# Nanobody mutations at the helix face of a Varibaculum UPF0102 protein

Target, UPF0102 protein HMPREF1862_01152 from Varibaculum: MGTKNREIGAAGEALAARMLTESGYQIIERNWRCRFGELDIICRDPQSARLVFAEVKTRTTRQYGGAKRGIGREKYRRLRQLVSLWLSSHPQARAGSGVRIDMIAIDASQGKVPVITHCRGI

Starting nanobody (VHH): EVQLVESGGGLVQPGGSLTLSCAASGSSGFIFSMAWYRQAPGKKRELVAGITIFGSTKYMDSVKGRFTISRDNAKNSVYLQMNSLRAEDTAVYYCAAVVISSNEKTYWGQGTLVTVSS

The site ran along a helical stretch of the target from Glu7 to Glu22, where nonpolar Ala11, Ala14, Leu15 and Met19 lay beside charged Arg18. The target's strand residues Ile106 and Ile116 and loop residues Ala108, Lys112, Val113 and Pro114 completed it. The starting binder met this surface with all three CDR loops and with framework residue Asn73.

Numbering is sequential along each chain and follows no antibody scheme. All structures and outcomes here were predicted by a model, so experiments might show different effects on binding. Each candidate was made from the incumbent, the best design up to that point, and compared with it.

## CDR1 and CDR2 around target Glu22

The first candidate carried F32Y in CDR1, adding a hydroxyl to a ring that lay against target Leu15, Arg18 and Glu22. It scored above the start and became the incumbent. Tyr32 kept those contacts and formed a hydrogen bond to Glu22, as did binder Thr52. Binder Phe54 reached target Leu15, while binder Ile31 lost its backbone hydrogen bond to target Lys112. The hydroxyl probably helped by giving the carboxylate a partner without sacrificing the ring's packing.

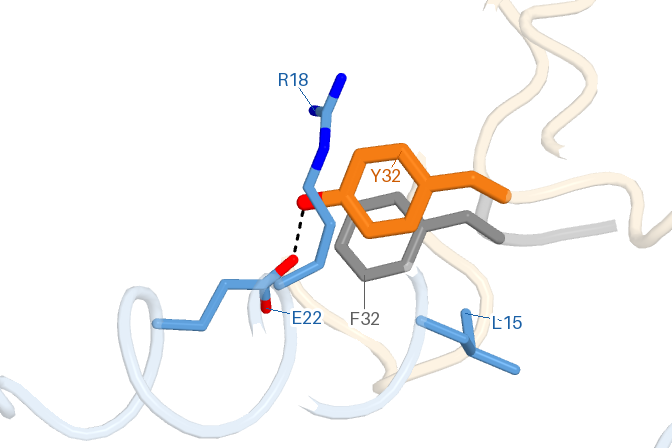
F32Y beside target Leu15, Arg18 and Glu22, with the old side chain in gray, the new one in orange and target residues in blue. Here and below, any dashes link polar atoms that lie close in one sampled model; a bond that most other predictions lack is treated as absent in the text.

I53M and S56H came together in CDR2, where Ile53 touched target Leu15, Val113 and Pro114, and Ser56 grazed target Glu22. Predicted affinity was lower, and the pair was dropped. Met53 added target Ile116, but His56 found no lasting partner. Binder Thr52 let go of Glu22, and binder Phe54 left Leu15. Those losses may explain the result, though neither mutation could be singled out.

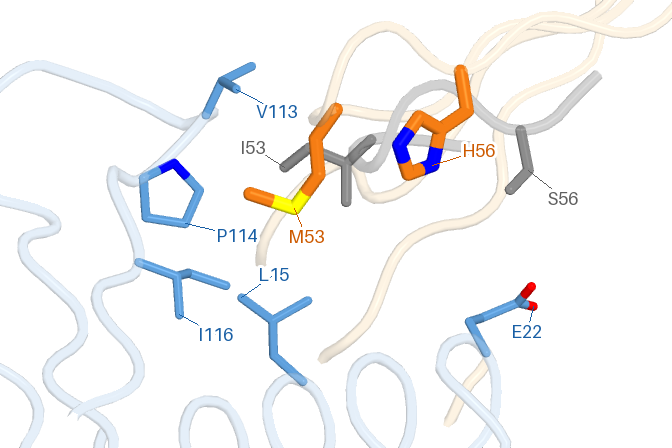
I53M and S56H with target Leu15, Glu22, Val113, Pro114 and Ile116.

## CDR3 and the pocket around binder Phe30

V98L lengthened a CDR3 side chain that only brushed target Arg18. The result was a predicted gain, and Leu98 was carried forward. The leucine made the same marginal contact as the valine, so the contacts did not explain the improvement.

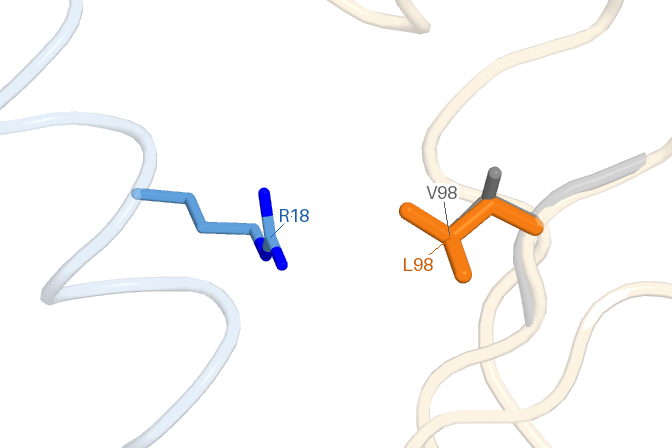
V98L near target Arg18.

F30L replaced a CDR1 ring that sat among target Ala11, Leu15, Ile106, Ala108 and Pro114. This candidate scored far below the incumbent. The model could not place the binder with confidence, leaving no new contacts to interpret. A plausible reading was that leucine, although hydrophobic, was too small to span the pocket between the target's helix and loop.

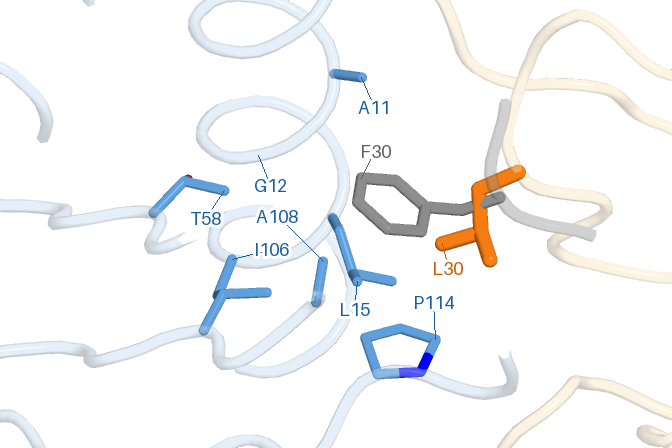
F30L among target Ala11, Gly12, Leu15, Thr58, Ile106, Ala108 and Pro114.

The next candidate moved a negative charge along CDR3 with S102D and E104S. Ser102 had rested against target Glu7, and Glu104 had formed a salt bridge with target Arg18. By the model, it was much less likely to bind, and no reliable arrangement of the complex emerged. Placing an acid beside Glu7 and removing the partner of Arg18 could each have been costly, but their effects were not separated.

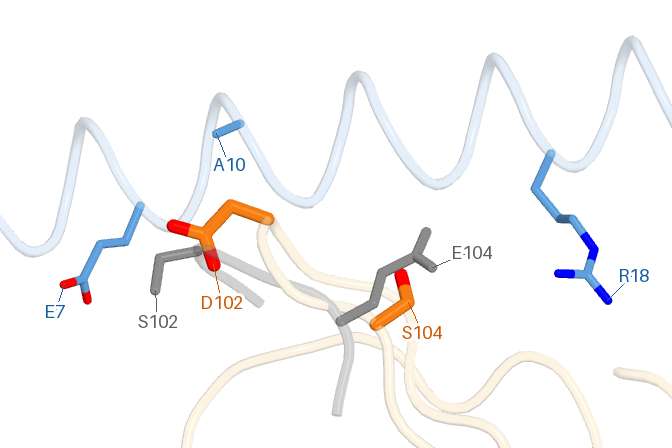
S102D and E104S with target Glu7, Ala10 and Arg18.

F30I and E104Y changed both the ring in the nonpolar pocket and the acid paired with target Arg18. The predicted loss was large. The binder adopted a different pose, with Ile30 against target Ala14, Leu15 and Arg18. Tyr104 lay on target Val113 and hydrogen-bonded to the backbone of target Pro114. The two original residues had probably helped set the binder's orientation, and the new contacts did not compensate.

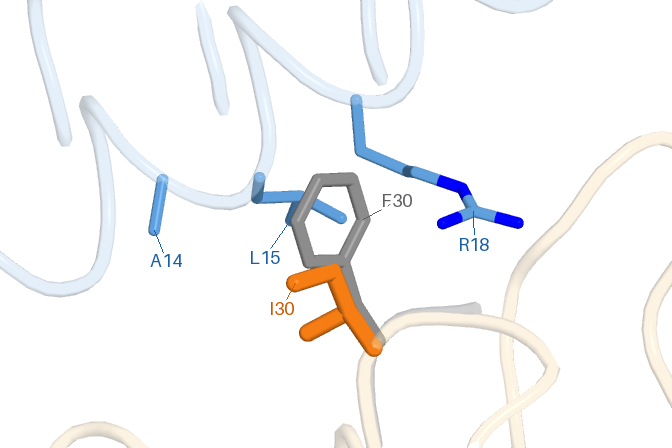
F30I with target Ala14, Leu15 and Arg18, the old binder laid onto the new pose.

## The CDR2 loop

S56P put proline in place of the serine at the fringe of target Glu22. Predicted affinity was far lower. Pro56 had no steady contact, binder Thr52 lost its hold on Glu22, and binder Phe54 came off target Leu15. In CDR1, the Gly26 and Ser28 backbones gained hydrogen bonds to target Lys112, and Phe30 reached target Thr58. Proline restricts the backbone and lacks an amide hydrogen, so it may have distorted the loop that positioned Thr52 and Phe54.

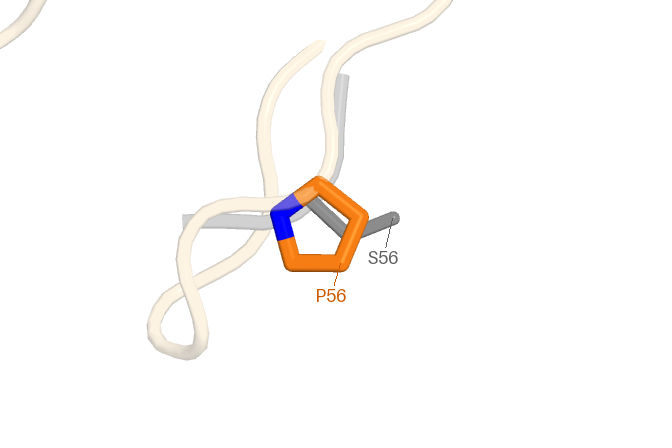
S56P, the old binder laid onto the new pose, with no target residue close enough to be drawn.

F54Y added a hydroxyl to the CDR2 ring that covered target Leu15, Met19, Glu22 and Ile116. It scored below the incumbent. Tyr54 kept only Ile116 of these, shifting toward target Val113 and hydrogen-bonding to the backbone of target Pro114. Binder Thr52 lost Glu22 and binder Ile53 lost Pro114, although binder Tyr32 picked up Leu15. Satisfying the hydroxyl seemed to draw the ring away from a largely nonpolar patch that suited it better.

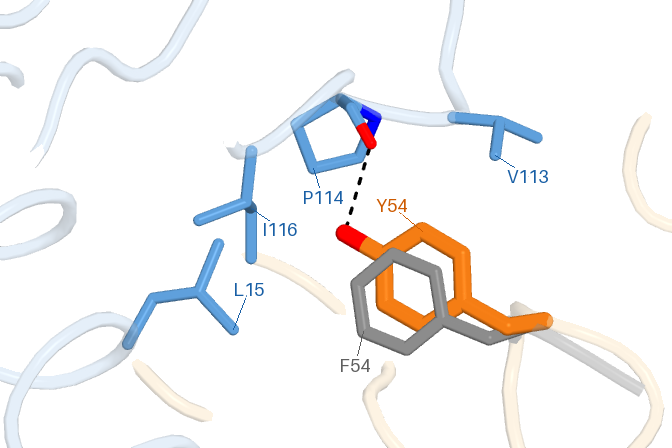
F54Y with target Leu15, Val113, Pro114 and Ile116, the old binder laid onto the new pose.

## The CDR1 aromatics and the adjoining loops

Y32N was combined with L98K. Tyr32 had leaned on target Arg18 and Glu22 and hydrogen-bonded to the latter, while Leu98 had scarcely reached Arg18. The pair brought a large predicted loss, and the binder's placement was too uncertain to read. Asparagine lacks the ring's reach and surface, and lysine may have been repelled by Arg18, so either could have contributed.

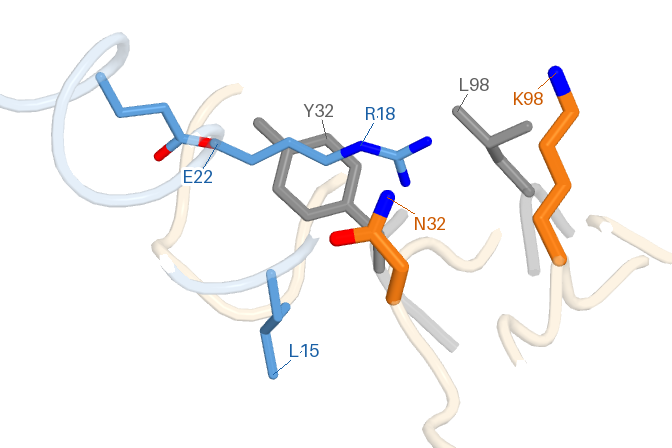
Y32N and L98K with target Leu15, Arg18 and Glu22.

Y32E, on its own, swapped the ring lying across target Arg18 and Glu22 for an acid. The candidate was far less likely to bind, by the model, which settled on no dependable pose. Glutamate could in principle pair with Arg18, but lost aromatic packing and a like charge near Glu22 probably outweighed that.

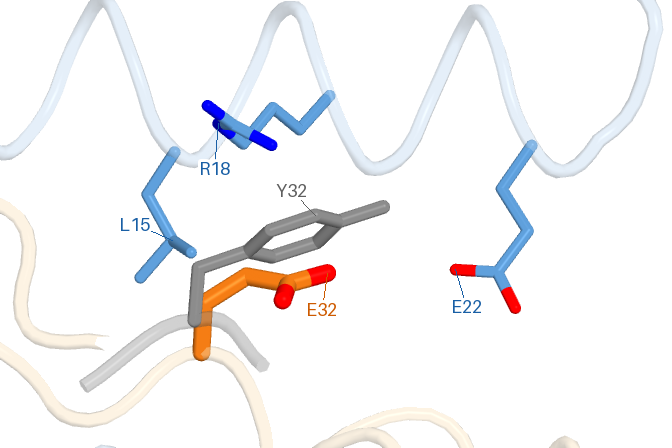
Y32E beside target Leu15, Arg18 and Glu22.

F30L was then paired with S56T, altering the ring in the pocket by target Ala11 and the serine just within reach of target Glu22. This combination scored far below the incumbent. Thr56 made a hydrogen bond to Glu22, but Leu30 held only target Leu15 and Pro114, giving up Ala11, Ile106 and Ala108. Since F30L alone had also fared badly, the underfilled pocket was the likelier cause.

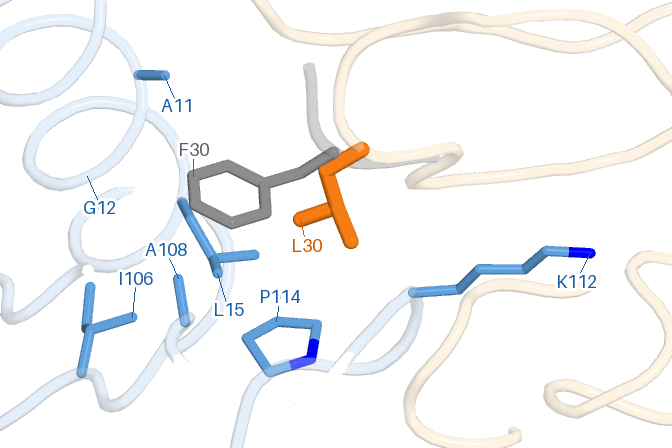
F30L with target Ala11, Gly12, Leu15, Ile106, Ala108, Lys112 and Pro114.

Y32F restored the starting residue, removing the hydroxyl bonded to target Glu22. Predicted affinity was much lower. Phe32 lay against target Leu15, Arg18 and Glu22, but binder Thr52 also lost its hydrogen bond to Glu22, and binder Phe54 left Leu15. CDR1 gained backbone hydrogen bonds to target Lys112 and a contact with target Gly12, which did not make up the difference. This largely mirrored the first candidate and suggested that the hydroxyl also helped seat CDR2.

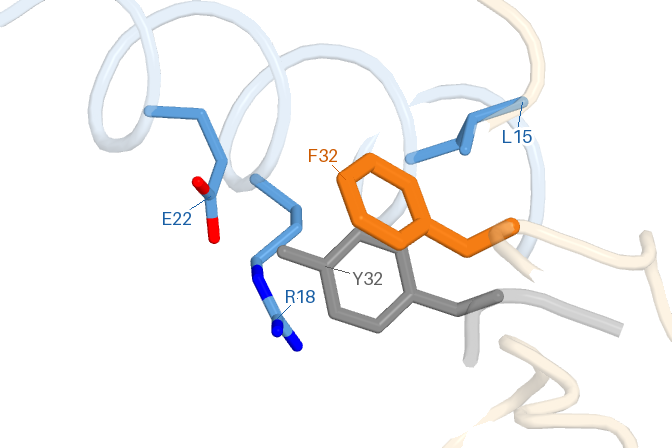
Y32F against target Leu15, Arg18 and Glu22.

F30M and T52N replaced the pocket-filling ring and the CDR2 threonine that hydrogen-bonded to target Glu22. The outcome was a predicted loss. Met30, like leucine before it, reached only target Leu15 and Pro114, and Asn52 hardly met Glu22. Binder Ile53 lost Pro114 and binder Phe54 lost Leu15 and Glu22, while binder Leu98 settled against target Arg18. Both mutated positions appeared to loosen, so neither could take the blame alone.

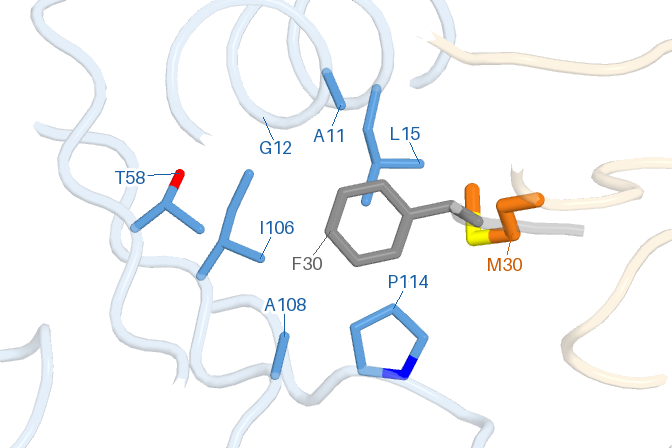
F30M among target Ala11, Gly12, Leu15, Thr58, Ile106, Ala108 and Pro114.

Y32K placed a positive charge where the tyrosine had spanned target Arg18 and Glu22. It scored far below the incumbent and gave no trustworthy pose. Lysine might have paired with Glu22, but would also have sat near Arg18. With both charges disfavored, the position seemed to call for a neutral ring able to lie against both residues.

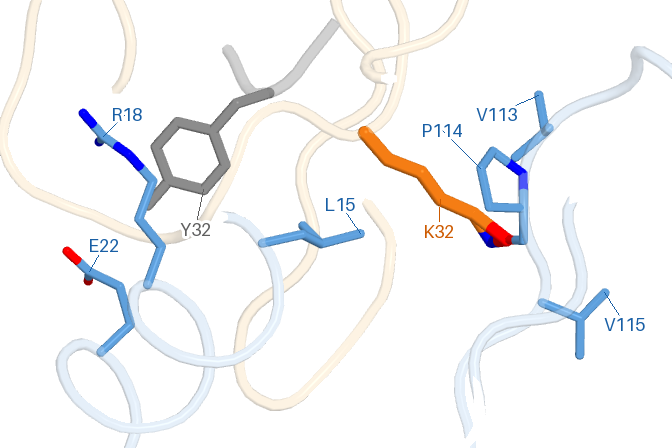
Y32K with target Leu15, Arg18, Glu22, Val113, Pro114 and Val115.

## Along the target helix

S102Q lengthened the small CDR3 residue that rested on target Glu7. By the model, this candidate was much less likely to bind. Gln102 still touched Glu7, and the backbone of binder Gly26 gained a hydrogen bond to target Lys112. However, binder Tyr32 lost its packing against target Glu22, and binder Phe54 lost target Leu15. The longer side chain may have nudged the binder out of place, though these modest changes did not fully explain so large a drop.

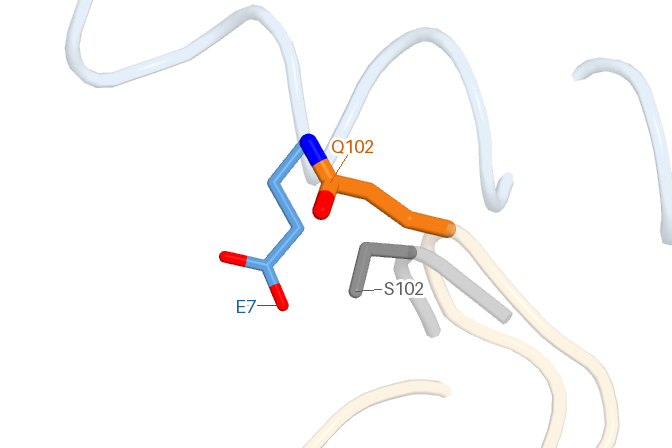
S102Q beside target Glu7.

I53M was next combined with I100L. In the incumbent, Ile53 of CDR2 touched target Val113 and Pro114, and Ile100 of CDR3 touched target Ala11, Ala14 and Leu15. Predicted affinity was higher, and both mutations entered the incumbent. Met53 lay on Leu15 and Pro114, while Leu100 kept Ala14 and Leu15. Side chains without a branch next to the backbone may have fitted better around Leu15. Neither was tested alone, however, and I53M had earlier been part of a losing pair.

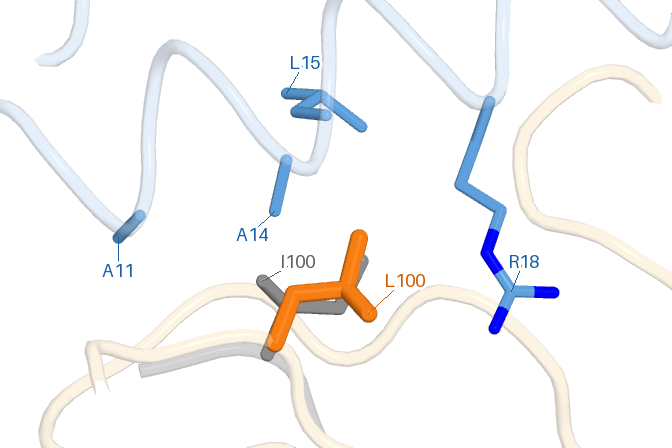
I100L with target Ala11, Ala14, Leu15 and Arg18.

L98V returned valine to the CDR3 position where leucine skimmed target Arg18. Predicted affinity was essentially unchanged, and the incumbent kept Leu98. Val98 made no steady contact with the target. Leucine's earlier advantage did not show in this background, and the contacts offered no reason for the difference.

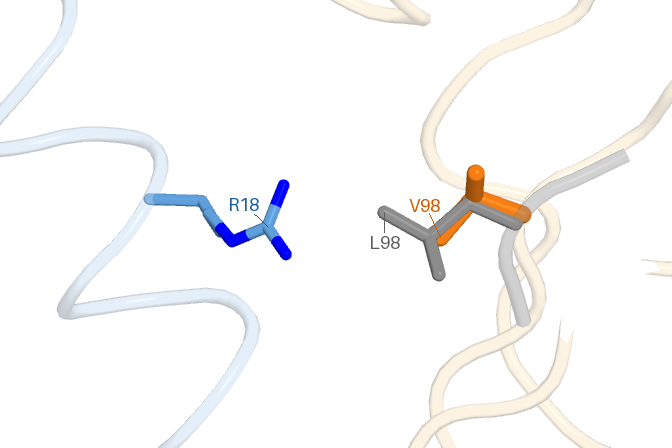
L98V near target Arg18.

F30V and F54M exchanged two rings for nonaromatic side chains. Phe30 had contacted target Ala11, Leu15, Ala108 and Pro114, and Phe54 had covered target Leu15, Met19, Glu22 and Ile116. A large predicted loss followed. Val30 kept only Pro114, and Met54 only Met19 and Glu22. Binder Tyr32 shifted its packing from Glu22 to Leu15, and binder Ser56 moved against Glu22. The two smaller residues probably left too much nonpolar surface uncovered, in shares that could not be separated.

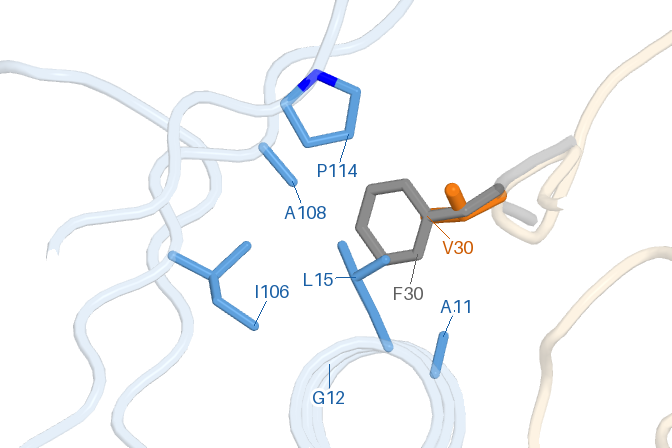
F30V among target Ala11, Gly12, Leu15, Ile106, Ala108 and Pro114.

## The interface as a whole

The best design was the incumbent carrying F32Y, I53M, V98L and I100L. It scored far above the start, and its interface was predicted with moderate confidence.

Final nanobody: EVQLVESGGGLVQPGGSLTLSCAASGSSGFIYSMAWYRQAPGKKRELVAGITMFGSTKYMDSVKGRFTISRDNAKNSVYLQMNSLRAEDTAVYYCAALVLSSNEKTYWGQGTLVTVSS

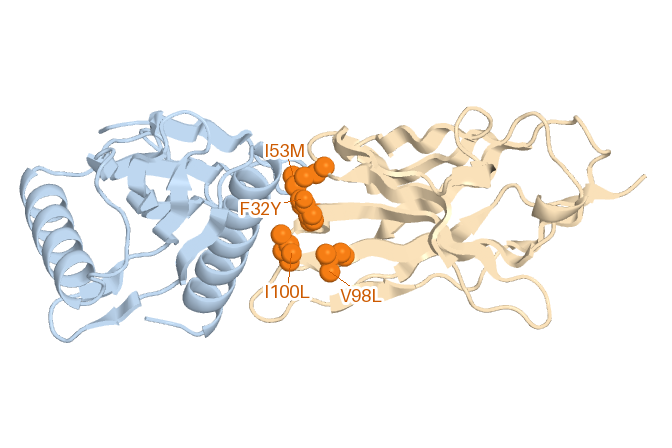
The whole final complex, with the target in pale blue, the binder in pale orange and side chains that differ from the start as orange spheres.

The predictions favored a binder that surrounded target Leu15 with hydrophobic side chains. Binder position 30 did best with phenylalanine, which bridged the target's helix and loop; every candidate with leucine, isoleucine, valine or methionine there scored lower, though only leucine was tested alone. Position 54 favored phenylalanine over tyrosine against target Met19 and Ile116. Binder Met53 and Leu100, favored as a pair, completed this nonpolar surface.

At the charged edge of the site, the model preferred binder Tyr32, with its ring against target Arg18 and its hydroxyl on target Glu22. The best design also kept binder Thr52 bonded to Glu22 and binder Glu104 paired with Arg18, although neither was mutated in isolation. Leucine at binder position 98 helped in one background and made little difference in another.

The changes to avoid, by these predictions, were a charge or a missing hydroxyl at binder position 32, a smaller side chain at 30, proline at 56 and glutamine in place of the small serine at 102. An added hydrogen bond did not rescue any candidate that had lost aromatic packing around target Leu15.